A nanobody against a DUF5339 domain-containing protein

The target was a DUF5339 domain-containing protein from Morganellaceae.

Target sequence: MKRLLLAFCLTPVLAMAENAPLNISELANDYCEITGQTLSEAYSTNKTNSELTQATIAKLKSENVDLKQLETLESDLRQNLATAIDAIRSNKSNFANEADFQKSLNDSISACKLQTELLLNKS

Starting nanobody, numbered sequentially like the target: EVQLVESGGGLVQPGGSLRLSCAASGRILLFSTMGWYRQAPGKGRELVAGIQGGGGITGYADSVKGRFTISRDNAKNTLYLQMNSLRPEDTAVYYCAFSRQAVDFNDADAFDYWGQGTLVTVSS

Backbone model:
């Protein structure tokens, strides 16, 4: 009985952990960091809106970020990225320098992670 | 859906200050855009200030630049407008606006959700 209980606890727990759903915190972190890096590059590089957007979608796919779990259509994300990139480039003068921009962007990334986790935990 | 509740309006003398708050409840989406608009009697609704979530980009109407500051408290899902050096021409109903998407906050038609407004009166 005790040895059977020990084997049962080790074996079934490991199997259930291997079948567990994706980590919601990791999903939120990856989505917000990857999209945030795109916005950083919008400020710091001359890559086209199309280049940045396509690279972002490819990176999200390679990191297994499931947009369906984020209730986001890829087409909507592409439009959001395009609009945000244009806004950053049209408003670079709002920031004294890149460090000033990056501080504001980091605050937005943190908000993205918090809000995304809250939304996913409520579903 | 997102629900927006403005507060902080009132009567203030010229040169005074007010802080408007907009509490957002419900689902907050990534890349959201928020803004403050105002409508004076007999005039159309105009942008006062906007903030875009994707990069934290803020913008202001020329008439308020240097006097008003938009900010957001992410932990409280609350948008603020700090209004300093108030003038009689700032008298208006102030509206909070929200879009689930990264939109141009200068485009009032791009916002999906609007609050009911809070009245600011600047009078001696």
């Amino acid at each position: 009985m005790k040895r059977l209980l020990l084997a049962f606890c080790l074996t079934p727990v490991l199997a259930m952990a291997e079948n567990a759903p994706l980590n919601i915190s990791e999903l939120a972190n990856d989505y917000c960091e990857i999209t945030g890096q795109t916005l950083s590059e919008a400020y710091s590089t001359n890559k086209t809106n199309s280049e940045l957007t396509q690279a972002t979608i490819a990176k999200l796919k390679s990191e297994n970020v499931d947009l369906k779990q984020l209730e986001t259509l890829e087409s909507d994300l592409r439009q959001n990225l395009a609009t945000a990139i244009d806004a950053i480039r049209s408003n670079k003068s709002n920031f004294a320098n890149e460090a000033d921009f990056q501080k504001s962007l980091n605050d937005s990334i943190s908000a993205c992670k918090l809000q995304t986790e809250l939304l996913l935990n409520k579903s | 859906e997102v629900q927006l509740v403005e507060s902080g309006g009132g009567l203030v003398q010229p040169g005074g200050s007010l802080r408007l708050s907009c509490a957002a409840s419900g689902r907050i989406l990534l890349f959201s855009t928020m803004g403050w608009y105002r409508q004076a009697p007999g005039k159309g609704r105009e942008l006062v200030a906007g903030i875009q979530g994707g990069g934290g980009i803020t913008g202001y109407a020329d008439s308020v630049k240097g006097r008003f500051t938009i900010s957001r408290d992410n932990a409280k899902n609350t948008l603020y407008l700090q209004m300093n050096s108030l003038r009689p021409e700032d008298t208006a109903v102030y509206y909070c606006a929200f879009s689930r998407q990264a939109v141009d906050f200068n485009d009032a038609d791009a916002f999906d959700y609007w609050g009911q407004g809070t009245l600011v009166t600047v009078s001696s």

All structures and binding effects described here were predicted by computation, not measured in a laboratory.

1. The L30D/Q101D variant was predicted to bind far less strongly than the starting design, which remained the reference (the best design so far). The binder's Leu30, in CDR1, had rested against target Cys112, and its Gln101, in CDR3, against target Asn80. The variant could not be placed reliably on the target. Putting a carboxylate into a nonpolar contact is a plausible cost, but the two mutations were not tested separately.

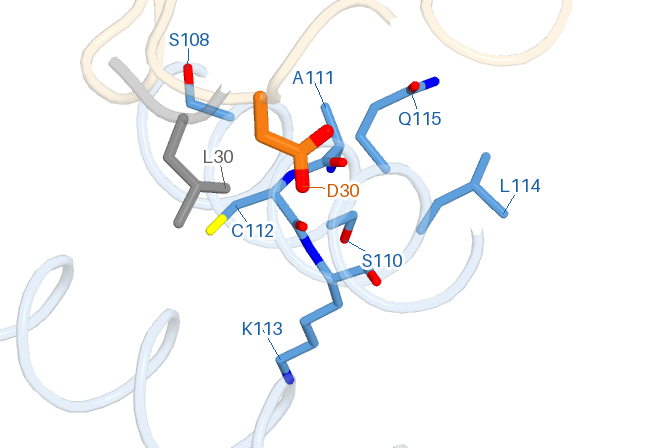
L30D near target Ser108 and Cys112, with the variant laid onto the earlier pose, the old side chain in gray, the new one in orange and target residues in blue. The close-ups each come from a single predicted structure, whose polar contacts are dashed; a bond that most other predictions lack is treated as absent in the text.

2. The F31I/Q101K variant's computed affinity was lower than the reference's, and it was dropped. In CDR1, the binder's Phe31 had nestled among target Thr35, Leu39, Leu77, Asn80, Leu81 and Ala84, a largely hydrophobic helical surface. No dependable pose emerged. Isoleucine may have covered that surface less well than a flat ring, although the new charge at binder position 101 could also have contributed.

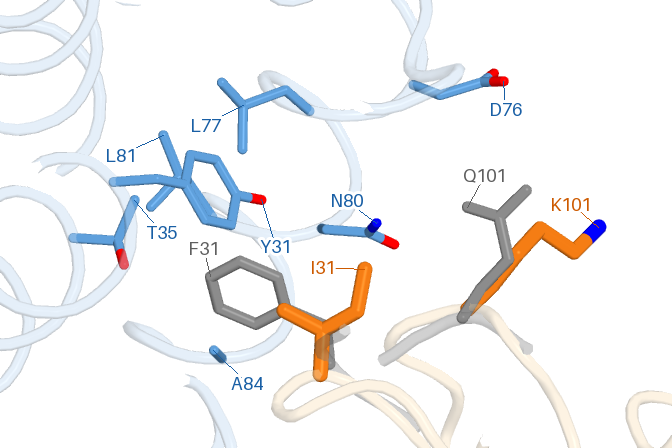
F31I and Q101K near target Leu77, Asn80 and Leu81, with the variant laid onto the earlier pose.

3. After I57N, T58I and Q101G, the binder was predicted to hold the target more loosely, so the reference stood. In CDR2, Ile57 had lain against target Asn91 and Phe95, while the backbone of Thr58 hydrogen-bonded to target Asn94. The variant's position was uncertain. Losing a hydrophobic partner for Phe95 may have hurt, but no single mutation could be blamed.

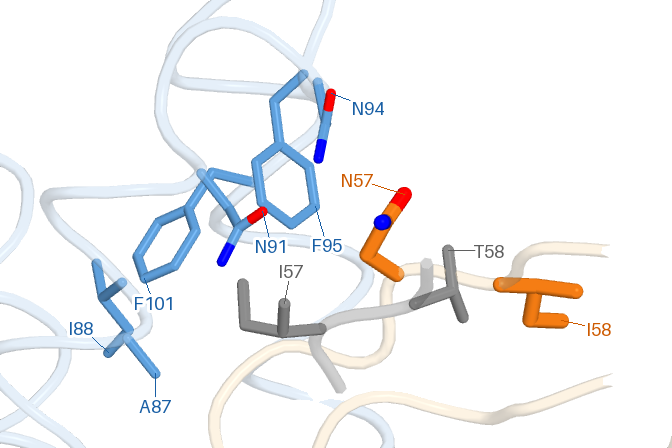
I57N and T58I beside target Asn91, Asn94 and Phe95.

4. The I57V/A108P variant was expected to bind more strongly and became the reference. The binder's Val57 kept the contacts with target Asn91 and Phe95 and added Ile88. Elsewhere, its Phe31 lost target Thr35, and its Gln101 eased away from target Asn80. Binder position 108, in CDR3, made no steady contact as either alanine or proline. Valine may have fitted better, or proline may have stiffened the loop; the pair did not distinguish these explanations.

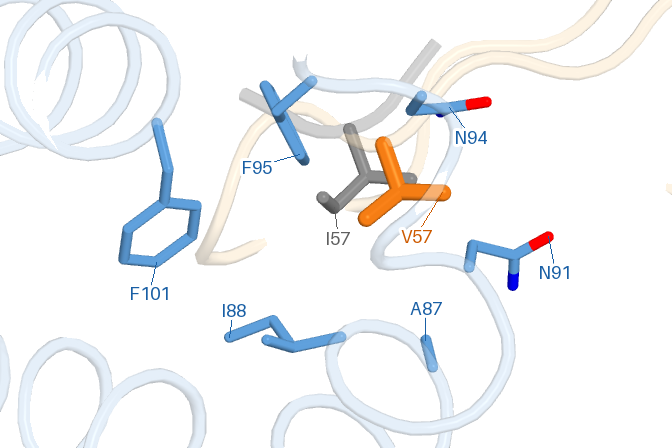
I57V beside target Ile88, Asn91 and Phe95.

5. The G55N variant's modelled affinity was far lower, and the mutation was discarded. The binder's Gly55, in CDR2, had formed a backbone hydrogen bond to target Ser104, and the variant had no credible pose. The nearby target residues Ile88, Phe101 and Leu105 offered a nonpolar setting, where an amide would probably shed water without finding replacement hydrogen bonds.

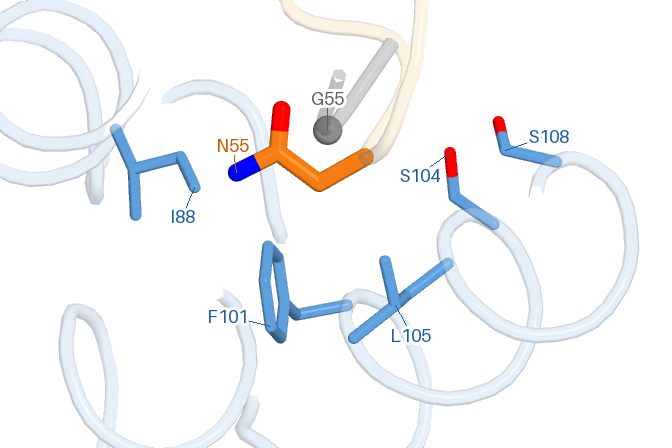
G55N near target Ile88, Phe101, Ser104 and Leu105, with the variant laid onto the earlier pose.

6. After G56T, the predicted hold on the target was much looser, and glycine was kept. The binder's Gly56 had only grazed target Phe95, Ser104 and Ser108, yet the variant could not be positioned with confidence. Such light contacts did not explain the loss. CDR2 may have needed a backbone shape that glycine allows, or lacked room for a branched side chain.

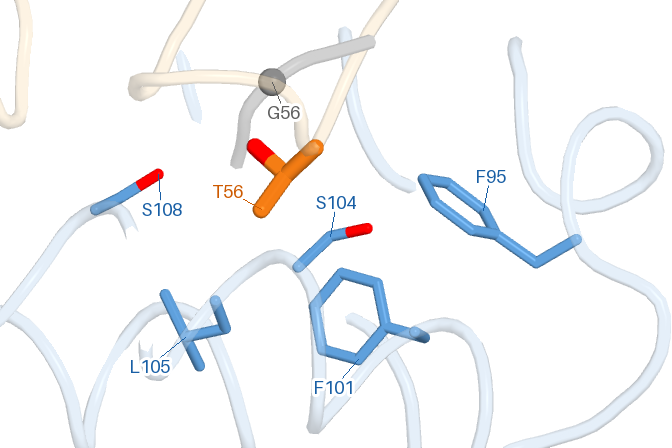
G56T near target Phe95, Ser104 and Ser108.

7. The I28M variant was predicted to bind about as strongly as the reference and was not adopted. In CDR1, Ile28 had brushed target Gln115, whereas Met28 settled against it, and the binder's Gln101 regained its contact with target Asn80. Closer contact between flexible methionine and a polar residue apparently brought no net benefit.

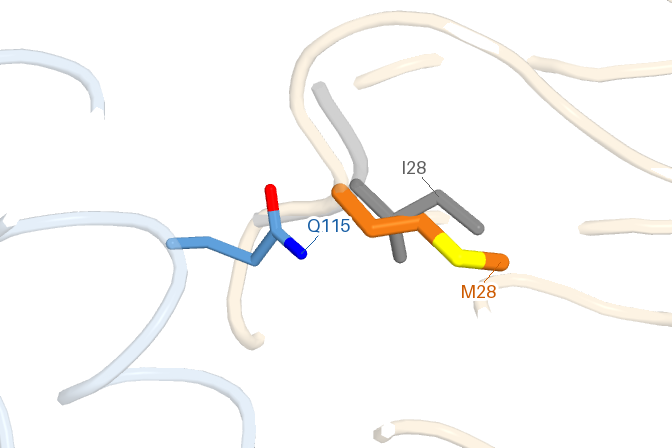
I28M beside target Gln115.

8. The F31Y variant's computed affinity was far below the reference's, so phenylalanine stayed. The binder's Phe31 had sat against target Leu77, Asn80, Leu81 and Ala84, and tyrosine left no trustworthy pose. Since the only addition was a hydroxyl, the site was probably too tight or too nonpolar to accept one.

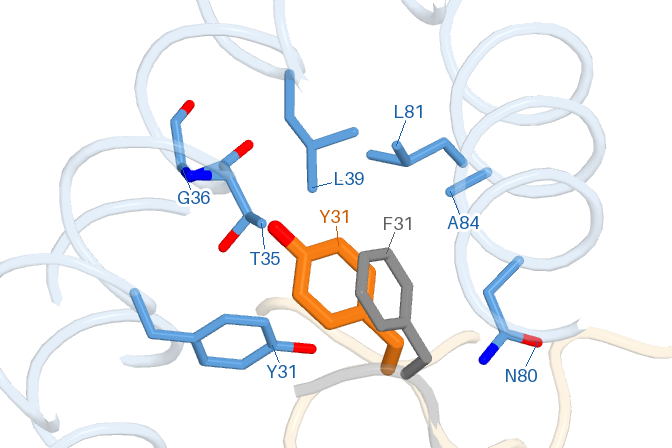
F31Y near target Thr35, Leu39, Leu81 and Ala84, with the variant laid onto the earlier pose.

9. After G55V, V57I and Q101N, the binder was predicted to hold the target far more tightly, and all three mutations entered the reference. Its Val55 exchanged glycine's hydrogen bond to target Ser104 for contacts with target Leu39, Ile88, Phe95, Phe101 and Leu105. The restored Ile57 met target Ala87, Asn91 and Phe95. Its Asn101 lay against target Asn80 and hydrogen-bonded to it, where glutamine had only skimmed Asp76 and Asn80. The binder's Phe31 also regained target Leu39, and its Gly54 gained a backbone hydrogen bond to target Ser108, while Thr58 lost its bond to target Asn94. Filling a hydrophobic patch with valine was an attractive explanation, consistent with the poor showing of asparagine there, but the gain belonged to the three mutations together.

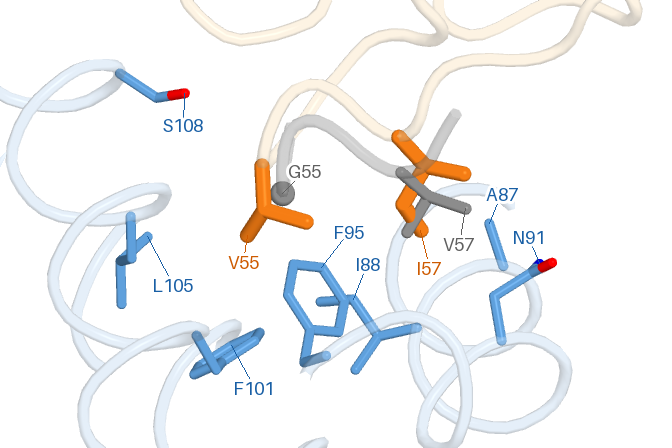
G55V and V57I among target Ile88, Asn91, Phe95, Phe101 and Leu105.

10. The I57F variant was expected to bind far less strongly and was set aside. The binder's Phe57 retained target Ala87, Asn91 and Phe95 and reached Ile88 and Asn94 as well. Its framework residue Asn74 gained a backbone hydrogen bond to target Gln115, but its Val55 lost target Leu39. The broader contact did not account for the outcome; the bulky ring may have pushed CDR2 out of its best fit.

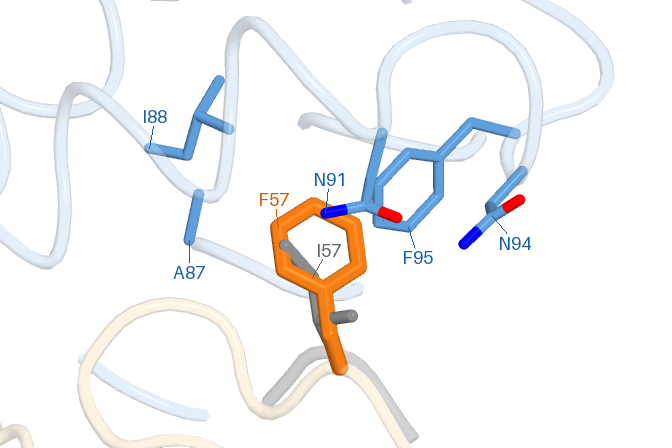
I57F beside target Ala87, Ile88, Asn91, Asn94 and Phe95.

11. The R27S/I28L/R100K variant's modelled affinity was lower, leaving the reference unchanged. In CDR1, Ser27 skimmed target Gln115 and Leu119 as arginine had, and Leu28 kept isoleucine's contact with Gln115. In CDR3, Lys100 gave up arginine's faint contact with target Asn80. The clearer losses lay elsewhere: the binder's Val55 parted from target Leu39, and its Ile57 from target Phe95. These suggested a shift in seating, though which mutation caused it was unknown.

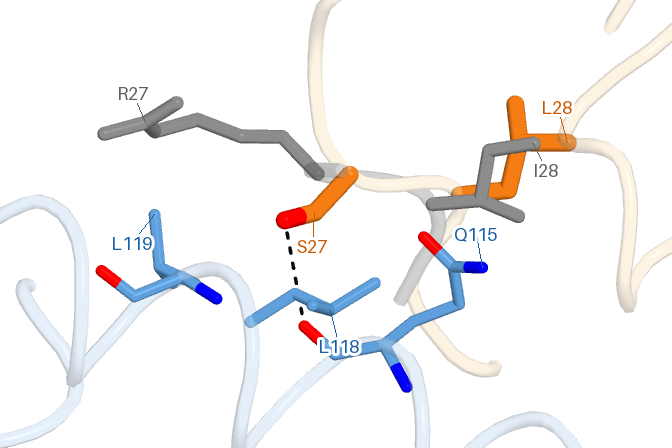
R27S and I28L near target Gln115, Leu118 and Leu119.

12. After F31V, the binder's computed hold was much looser, and the variant was dropped. Its Phe31 had spanned target Thr35, Leu39, Leu77, Asn80, Leu81 and Ala84, and with valine no reliable arrangement was found. Hydrophobicity alone seemed insufficient, since a short, branched side chain would leave much of the ring's space empty.

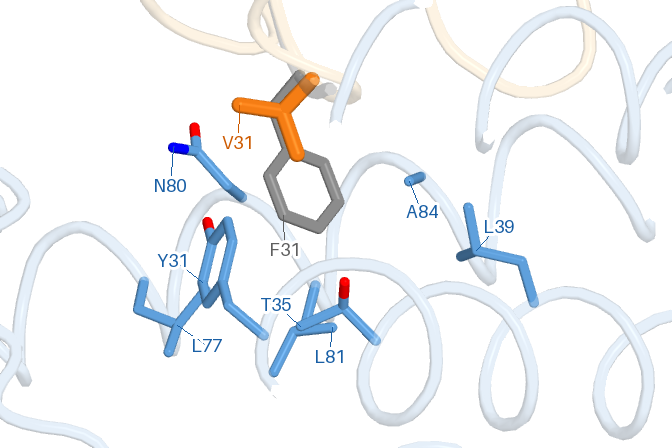
F31V near target Leu39, Leu77, Leu81 and Ala84, with the variant laid onto the earlier pose.

13. The I28F variant was predicted to bind more strongly and became the reference. The binder's Phe28 only brushed target Gln115, against which isoleucine had rested. Its Asn74 gained a backbone hydrogen bond to Gln115, but its Phe31 lost target Leu39 and its Arg27 approached the likewise positive target Lys122. These contacts did not readily explain the gain, especially as the same hydrogen bond had appeared with I57F. The ring may instead have helped shape CDR1.

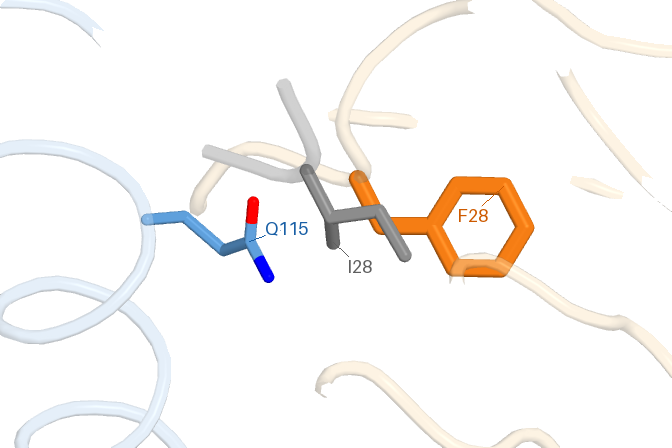
I28F beside target Gln115.

14. The G53A/G54K/T58L variant's expected affinity was far lower, and none of its mutations was kept. The binder's Gly53 had grazed target Ala84, its Gly54 had made the backbone hydrogen bond to target Ser108, and its Thr58 had lightly met target Asn94. The variant's placement was unresolved. Side chains added to this close-lying stretch of CDR2 may have crowded the target helices, though the individual effects were not separable.

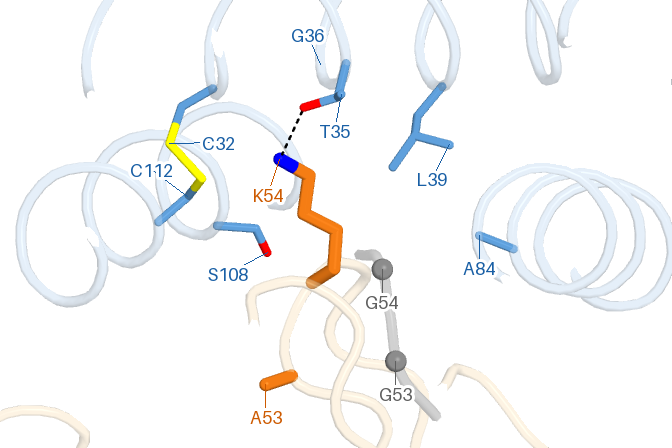
G54K and G53A near target Leu39, Ala84 and Ser108.

15. After Q52F, I57S and A102N, the predicted hold was far looser, so the reference stood. The binder's Gln52 had skimmed target Thr83 and Ala87, and its Ile57 had covered target Ala87, Asn91 and Phe95. Its Ala102 had sat against target Asn80 and Thr83, with a backbone hydrogen bond to Asn80. No convincing pose remained. Added bulk at binder positions 52 and 102 and lost hydrophobic surface at 57 were all possible causes.

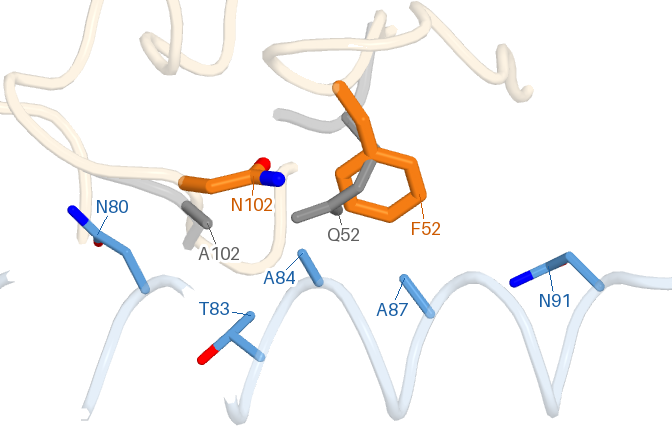
A102N and Q52F near target Asn80, Thr83 and Ala87, with the variant laid onto the earlier pose.

16. The V55R variant was predicted to bind far less strongly, and valine was retained. The binder's Val55 had been surrounded by target Leu39, Ile88, Phe101 and Leu105, and the arginine variant could not be seated reliably. A long, charged side chain probably suited this hydrophobic patch no better than asparagine had.

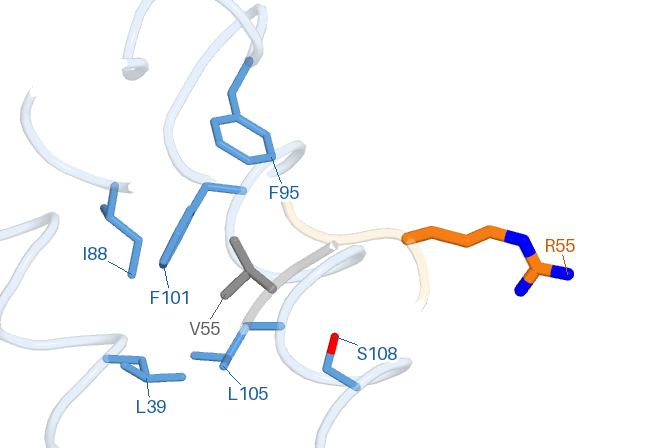
V55R near target Leu39, Ile88, Phe101 and Leu105, with the variant laid onto the earlier pose.

17. The F31A variant's computed affinity was far lower, and it was discarded. The binder adopted a different pose, in which Ala31 merely brushed target Ser104, Asp107 and Ser108, having left the phenylalanine's site at target Leu77, Asn80, Leu81 and Ala84. This suggested that the ring anchored the orientation of the whole binder.

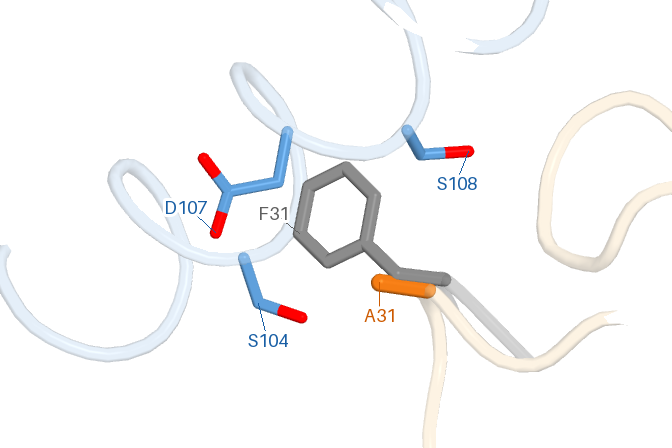
F31A near target Ser104, Asp107 and Ser108, with the old binder laid onto the new pose.

18. After A102L, the binder was modelled as holding the target more loosely, and alanine stayed. Its Leu102 preserved the backbone hydrogen bond to target Asn80, but lay against target Thr83 and Ala84 instead of Asn80 and Thr83. The binder's Phe31 regained target Thr35 and its Arg27 moved away from target Lys122, yet its Val55 lost target Leu39 and Ile88. The larger side chain may have tilted the binder at the expense of CDR2.

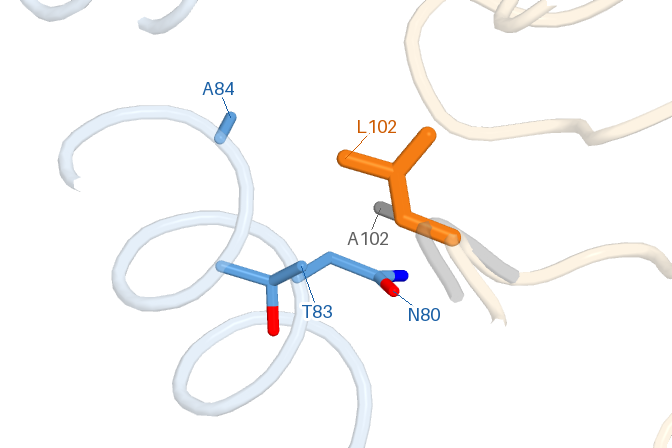
A102L beside target Asn80, Thr83 and Ala84.

The best design was variant 13, which carried I28F, G55V, Q101N and A108P, with position 57 back at its original isoleucine. It was predicted to bind far more strongly than the starting design, through a confidently modelled interface.

Final sequence: EVQLVESGGGLVQPGGSLRLSCAASGRFLLFSTMGWYRQAPGKGRELVAGIQGGVGITGYADSVKGRFTISRDNAKNTLYLQMNSLRPEDTAVYYCAFSRNAVDFNDPDAFDYWGQGTLVTVSS

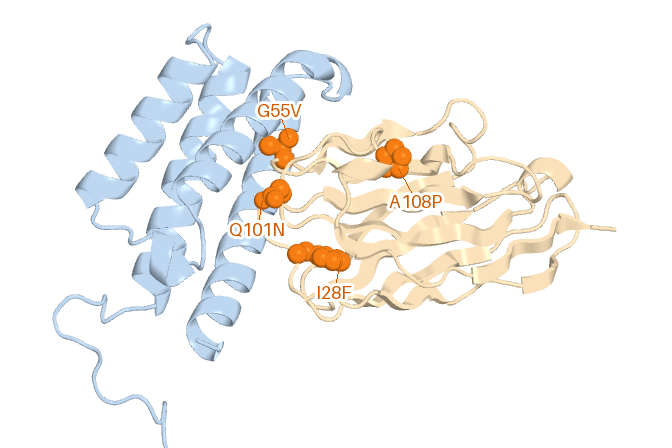
The final complex, with the target in pale blue, the binder in pale orange and side chains that differ from the start as orange spheres.

The predictions favored a binder with closely fitted hydrophobic side chains on the target's helical face. At binder position 31 they favored phenylalanine, against target Leu77, Asn80, Leu81 and Ala84. At 55 they favored compact, nonpolar valine, among target Leu39, Ile88, Phe101 and Leu105, although it was introduced only in combination. Position 57 suited isoleucine or valine beside target Asn91 and Phe95.

Around this core, the preferred binder kept Leu30 against target Ser108 and Cys112, and glycines at 53, 54 and 56, with Gly54 hydrogen-bonded to target Ser108. Its Asn101 and the backbone of its small Ala102 hydrogen-bonded to target Asn80, while its Asn74 met target Ala111 and Gln115. Phenylalanine was favored at binder position 28 despite little direct contact, and Pro108 was retained without a separate test.

The predictions argued against smaller side chains or an added hydroxyl at binder position 31, polar or charged residues at 55, threonine at 56, an aromatic ring at 57 and leucine at 102. They also suggested that extra contact at one position was not worth having if it drew the binder's Val55 away from the target's hydrophobic patch.